# Nanobody edits against an OmpH family protein

The target was an OmpH family outer membrane protein from Gammaproteobacteria.

Target sequence: MKKMMILVAMWLLASSSVWAQSQPVIGIINLEQALFNTDAARALEENTRSQFRTDEERLERLNGELREIIERAQRDESIMSEDELRQLNSDAEEKQVQMQVIAERLQNAWNQRQQQFIESQRQFLGQAIEAVVQEGSYDIVLNAEAVAYFNNSFDITALVTAKLNELAR

Starting nanobody, numbered sequentially rather than by an antibody scheme: QVQLVESGGGLVQAGGSLRLSCVVSGSLFVGFEMGWYRQAPGKQRELVAAIQIRGITKYVDSVKGRFTISKDNAKKTVYLQMNSLKPEDTADYFCNLQYFVDPDDSVWGQGTQVTVSS

In silico complex, binder last:
């Protein structure tokens, strides 16, 4: 009995050691951050700003002109005729309409370029994630938006950004 | 010198209607955007409805189909028609006049209380 108990105990200890070695490798990615931290995203932002510089300058001038109208109204309202006040409000309205048209054009153009960028990068994003998964032997990758909390050691976003930059060469 | 004066608030039964008015007093009454905001006790102020200089309107989802914003430039007045009122619509309602695209330079009214009883 004593010799048999020792052999069984050694067998159980060896078995438990083998079972403790497998753990899943988990990665967490912020997909939007991975895309918009790339060199290509930075170039898109610079190109977009350069292309719309004239409209941004027009918007700034209109903003300054409208501010002058507001300041004059605050300063001089008690001494202005009804016709002068009507003209002041007409001038303000004209500036505000022009500002709205320009602001809408800039916002729409920016949104369109961002959507086109995301679509152009979709295939590369898939390839970059797959490459990072292979290199790190990841078992699963989760979107950060679907996760309530994670330790930064799970975060593979920067690795995917670097891979995206490599693929763009 | 521009002041916004709200009126039309009060106590109303659930399912009822109220019409809020905001009169702009002052020399420069035309705004890029005019709007209604509300603040319930213990909550942050939220946009309810807005109307832009070219007539484009915006609404928070919880009031779409029930509330209508409009303006009358001749009367220097912005209206909020509130139909099918619910207890969760209970709040102080504030008028806002925004001269610029940037909202930081806006003018606020003093507010009018709306209470919807069940």

All structures and binding outcomes here were predicted, not measured.

## 1. G31I, I53A and Y99L

The first parent, or best design so far, was the starting nanobody. Its Gly31 (CDR1) grazed target Gln96, Ile53 (CDR2) lay against Glu93, Gln96, Val97 and Gln100, and Tyr99 (CDR3) touched Ile70 and made a backbone hydrogen bond to Gln96.

Our calculations indicated that these edits strongly disfavored complex formation. No reliable pose emerged, and the parent was kept. All three sat near target Gln96, so crowding or lost packing there may have been responsible.

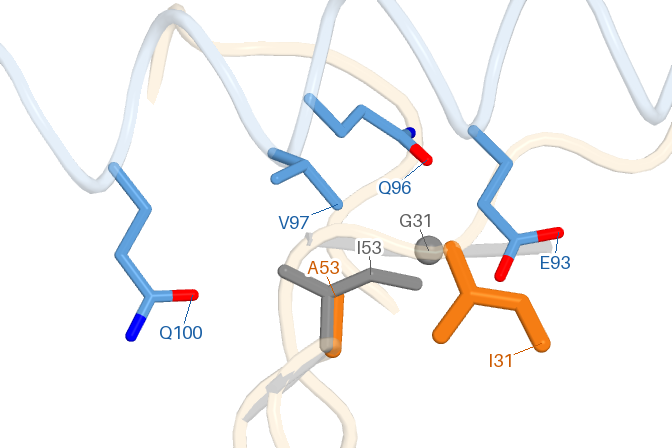
I53A and G31I laid onto the parent's pose near target Glu93, Gln96, Val97 and Gln100, with old side chains gray, new ones orange and target residues blue. In every panel, a dashed line is a polar contact in that particular model; the text counts only contacts that most of the models share.

## 2. I53V

Binder Ile53 spanned target Glu93, Gln96, Val97 and Gln100.

With I53V, the binder was predicted to bind more tightly, and this mutant became the parent. Valine kept all but the Glu93 contact. In CDR1, Leu28 gained target Leu88 and Val30 gained Gln96, while Phe29 lost its packing against Asn89. The shorter, still hydrophobic side chain perhaps let the loops settle better.

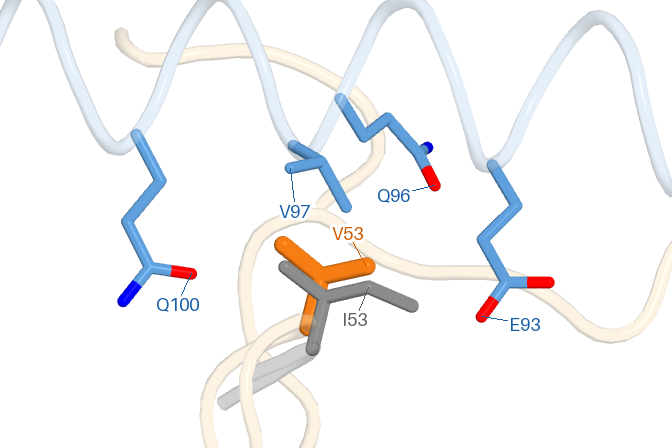
I53V beside target Glu93, Gln96, Val97 and Gln100.

## 3. V53E and R54H

Binder Val53 touched target Gln96, Val97 and Gln100. Its neighbor Arg54 contacted Val97, Gln100 and Val101 and formed a salt bridge with Glu104.

The pair made predicted binding far weaker, left the pose uncertain and was dropped. Glutamate plausibly put an unwelcome charge against target Val97, while histidine lacked arginine's reach and dependable positive charge.

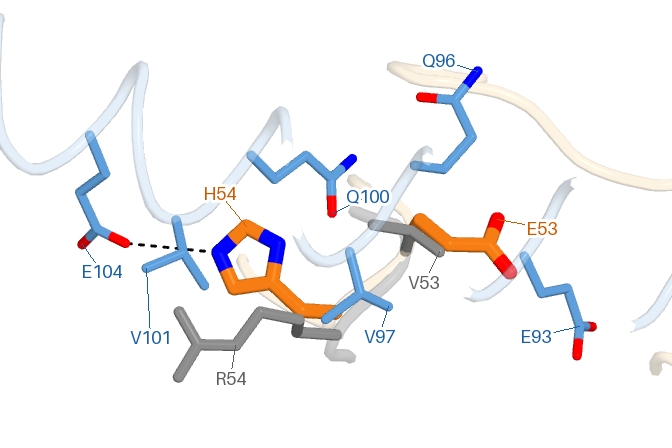
V53E and R54H near target Val97, Gln100, Val101 and Glu104.

## 4. G26A

Binder Gly26, in CDR1, only brushed target Glu77.

Calculations indicated that G26A strongly disfavored association, so the parent stayed. The mutant could not be placed reliably, and glycine's marginal contact did not explain so large an effect.

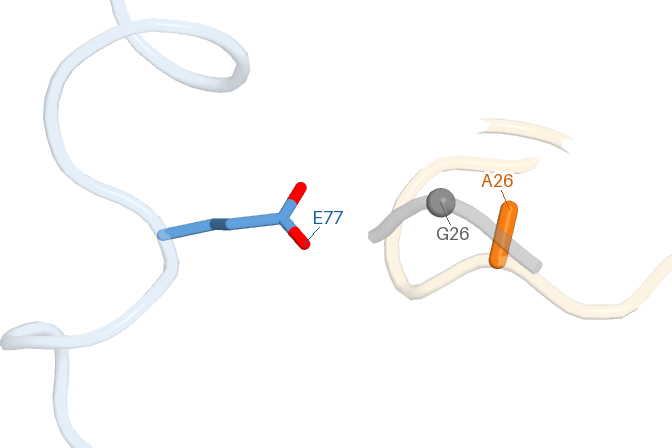
G26A beside target Glu77.

## 5. L28S, V53I and D105E

Binder Leu28 nestled among target Ile69, Ile70, Ala73, Leu88 and Asn89. Val53 touched Gln96, Val97 and Gln100, and Asp105 (CDR3) paired with Arg67.

With these edits, the modelled binder appeared to bind far less tightly, had no settled pose and was discarded. V53I restored the starting residue and D105E preserved the charge, leaving serine in a largely hydrophobic patch as the leading suspect.

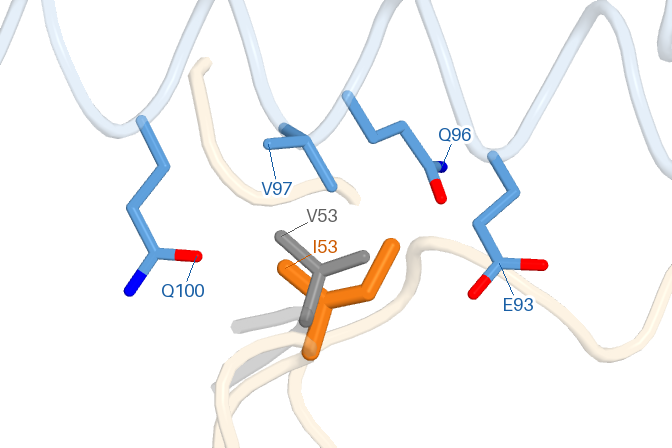
V53I beside target Glu93, Gln96, Val97 and Gln100.

## 6. F32Y and R54P

Binder Phe32 (CDR1) rested on target Met99 and Gln100, while Arg54 reached Val97, Gln100, Val101 and Glu104.

These edits made computed binding much weaker and were not kept. No dependable complex was found. Proline removed a charge and a backbone hydrogen-bond donor and may have distorted CDR2, though tyrosine's added hydroxyl could also have mattered.

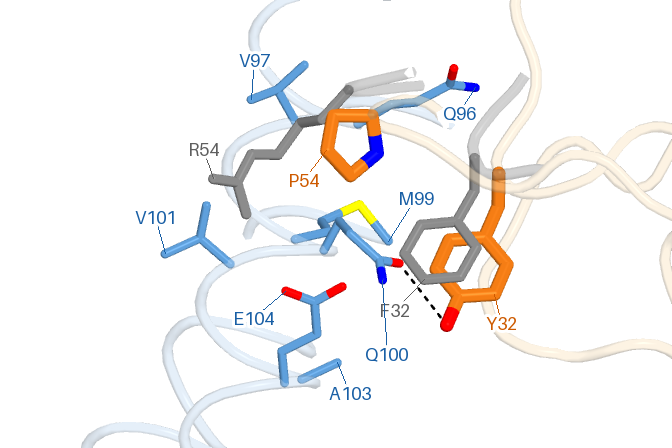
F32Y and R54P near target Val97, Met99, Gln100 and Glu104.

## 7. S27L, L28V and V53L

Binder Ser27 hydrogen-bonded to target Glu77 through its side chain and to Glu77 and Asn89 through its backbone. Leu28 filled the patch around Ile69, Ile70 and Leu88, and Val53 lay by Val97.

Our calculations indicated that this set heavily disfavored binding, and the parent stood. The pose was unresolved. Losing the serine hydroxyl or reshaping either hydrophobic contact could have been the cause.

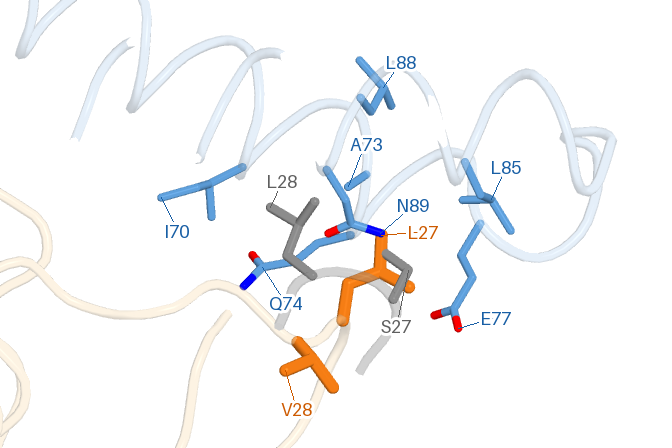
S27L and L28V near target Ile70, Glu77, Leu88 and Asn89.

## 8. S27N

Binder Ser27 was hydrogen-bonded to target Glu77 and Asn89.

With S27N, the binder was expected to bind far less tightly, so serine stayed. No trustworthy pose was obtained. Polarity alone evidently did not suffice, perhaps because the amide could not reproduce serine's bonding geometry.

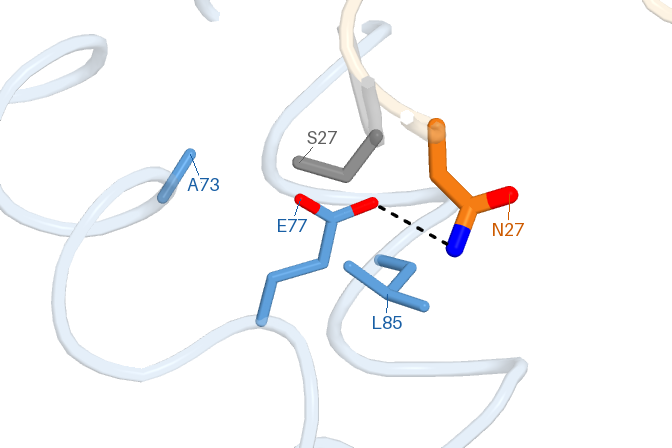
S27N near target Ala73, Glu77 and Leu85.

## 9. L28I, F32W and Y99F

Binder Leu28 occupied the patch around target Ile69, Ile70 and Leu88. Phe32 touched Met99 and Gln100, and Tyr99 met Ile70 and Gln96.

The edits made predicted binding far weaker, with no convincing pose, and were dropped. Each was chemically conservative, so altered branching, a larger ring or the missing hydroxyl may have upset a close fit.

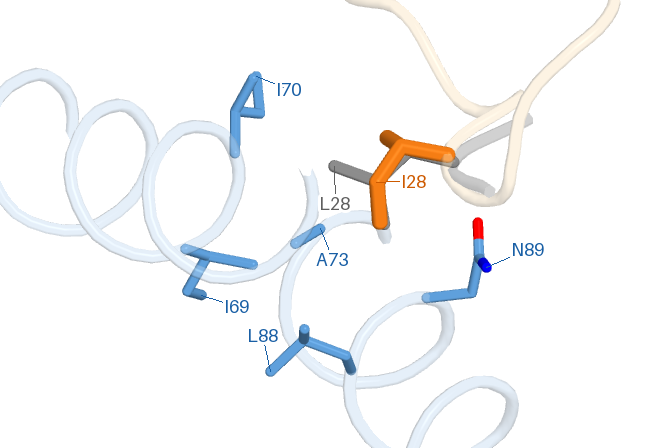
L28I among target Ile69, Ile70, Ala73, Leu88 and Asn89.

## 10. S27H and L28S

Binder Ser27 bonded to target Glu77 and Asn89, next to Leu28 in its hydrophobic patch.

Calculations indicated that the pair strongly disfavored complex formation, and the parent was retained. Placement was again unreliable. As in mutant 5, losing leucine's packing was a plausible cause, but histidine's effect could not be separated.

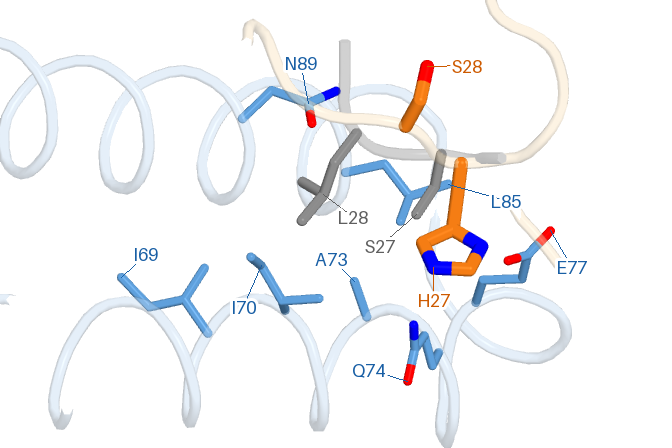
S27H and L28S near target Ile69, Ile70, Glu77 and Asn89.

## 11. G26V and S27R

Binder Gly26 skimmed target Glu77, and Ser27 hydrogen-bonded to Glu77 and Asn89.

With both edits, the binder appeared in the model to bind more tightly and became the parent. Val26 pressed against target Glu77. Arg27 kept the backbone bond to Glu77, hydrogen-bonded to the backbones of Glu77 and Met80, touched Leu85 and formed a salt bridge with Glu82. Binder Val30 lost target Glu93. A long cation plausibly suited this acidic stretch, although neither edit could be credited alone. Why valine was accepted after alanine had fared poorly was unclear.

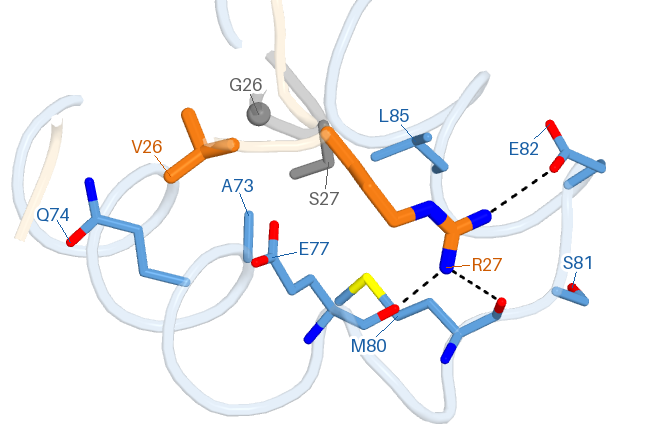
S27R and G26V near target Glu77, Met80, Glu82 and Leu85.

## 12. V101A

Binder Val101, in CDR3, sat against target Met99 and Ala103.

V101A made predicted binding weaker, so valine was kept. Alanine touched target Leu59 instead. Binder Arg27 and Arg54 gained backbone bonds to target Asn89 and Gln100, respectively, but Arg27 lost Met80, Leu28 lost Leu88 and Val30 lost Ala92. Alanine was probably too small to hold the original packing.

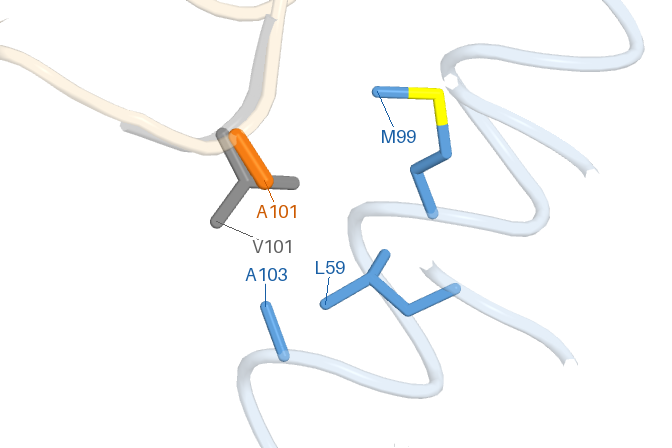
V101A near target Leu59, Met99 and Ala103.

## 13. R54S and D105S

Binder Arg54 touched target Val97, hydrogen-bonded to Gln100 and paired with Glu104. Asp105 paired with target Arg67.

Our calculations indicated that these edits greatly disfavored association, and they were discarded. No firm pose remained, possibly because two salt bridges and arginine's packing vanished together.

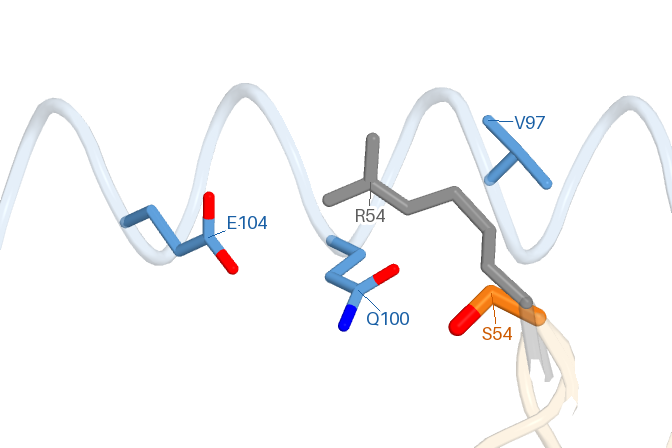
R54S laid onto the parent's pose near target Val97, Gln100 and Glu104.

## 14. R27S, F29M and F32I

In CDR1, binder Arg27 engaged target Glu77, Met80, Glu82 and Leu85. Phe29 grazed Asn89, and Phe32 rested on Met99 and Gln100.

With these edits, the binder was predicted to bind more tightly and became the parent. Ser27 made backbone bonds to target Glu77 and Asn89, Met29 made one to Asn89, and Ile32 lay against Gln96. Binder Val26 gained target Ala73 and Gln74, and framework Lys76 formed a salt bridge with Glu77. Binder Val30 lost target Asn89, and Gln52 lost its bond to Gln100. Replacing two rings may have let CDR1 reseat, though no edit was isolated. Arginine at 27 was evidently dispensable here.

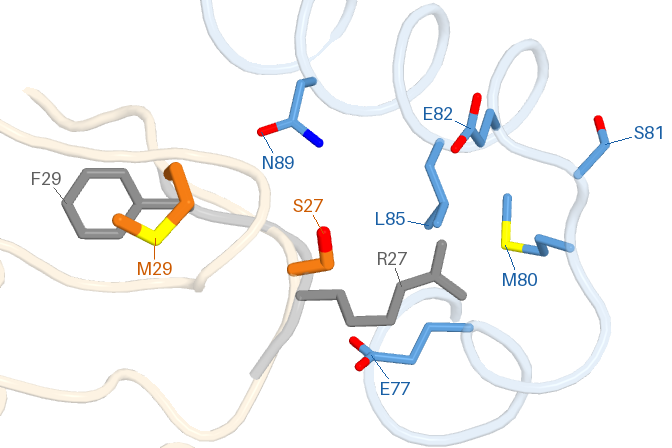
R27S and F29M near target Glu77, Glu82, Leu85 and Asn89.

## 15. R54G and Y99R

Binder Arg54 now touched only target Val97. Tyr99 still met Ile70 and bonded through its backbone to Gln96.

The pair made modelled binding far weaker, gave no credible pose and was dropped. Arginine at 99 would have brought charge to hydrophobic target Ile70, while glycine gave up the Val97 contact and may have loosened CDR2.

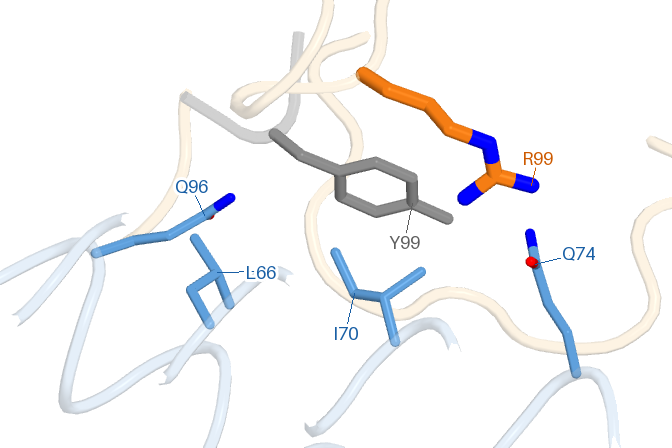
Y99R near target Leu66, Ile70, Gln74 and Gln96.

## 16. S106G

Binder Ser106, in CDR3, had no persistent contact with the target.

Calculations indicated that S106G was roughly neutral toward complex formation, so the parent stayed. Glycine made no lasting contact either, consistent with a position outside the interface.

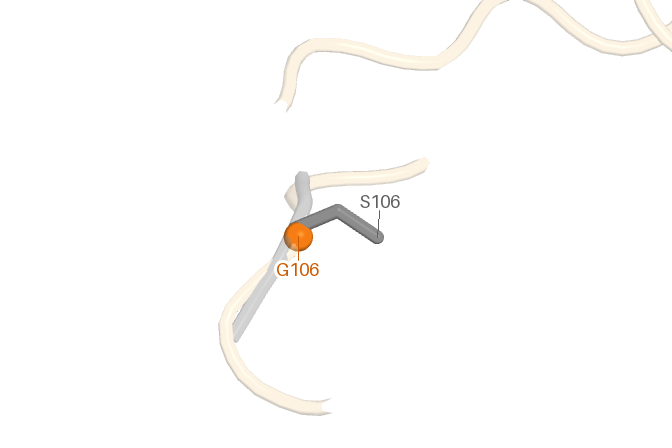
S106G, with no target residue close enough to be drawn.

## 17. D105E

In this parent, binder Asp105 no longer contacted the target consistently.

With D105E, the binder was predicted to bind about as tightly, and the edit was not carried forward. The longer glutamate formed a salt bridge with target Arg67, but an exposed ion pair may add little, since water competes for both charges.

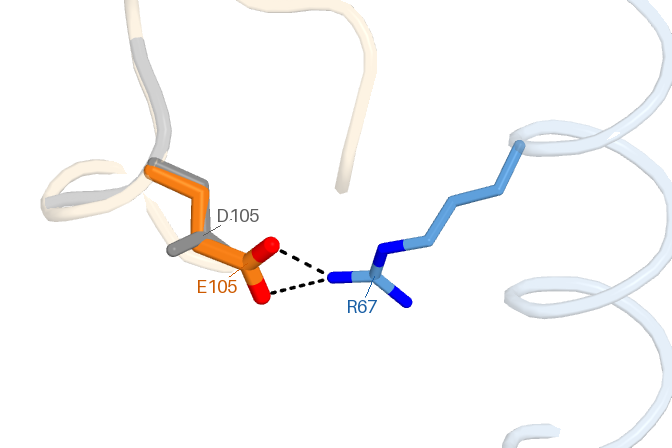
D105E beside target Arg67.

## Overall best design

Mutant 14 was the best design, differing from the start by G26V, F29M, F32I and I53V. It was predicted to bind far better than the starting nanobody, with moderate confidence in the interface.

Final sequence: QVQLVESGGGLVQAGGSLRLSCVVSVSLMVGIEMGWYRQAPGKQRELVAAIQVRGITKYVDSVKGRFTISKDNAKKTVYLQMNSLKPEDTADYFCNLQYFVDPDDSVWGQGTQVTVSS

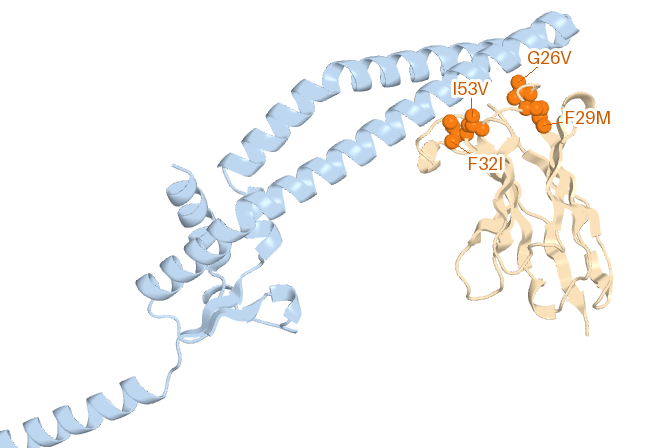
The final complex, with the target pale blue, the binder pale orange and side chains that differ from the start as orange spheres.

## What the target wanted

The predictions favored hydrophobic side chains against the target's helices, supported by backbone hydrogen bonds to target Glu77, Asn89 and Gln96. In CDR1, binder Leu28 covered target Ile69 and Ile70, and Val26 met Ala73 and Gln74. Position 27 accepted serine or, alongside Val26, arginine. Met29 and Ile32 were favored as part of a combined change.

In CDR2, valine was preferred to isoleucine at 53, and both Val53 and Arg54 lay against target Val97. In CDR3, Tyr99 touched target Ile70, the never-edited Phe100 spanned Asn63, Leu66, Arg67, Ile70 and Met99, and Val101 supplied bulk against Met99 and Ala103. Binder positions 105 and 106 tolerated the small edits tried singly, without predicted benefit.

The predictions argued most directly against Asn27, Ala101 and, for unexplained reasons, Ala26. Every mutant that replaced binder Leu28, Arg54 or Tyr99 also fared much worse, but each carried other edits, so the case for preserving those residues was less certain.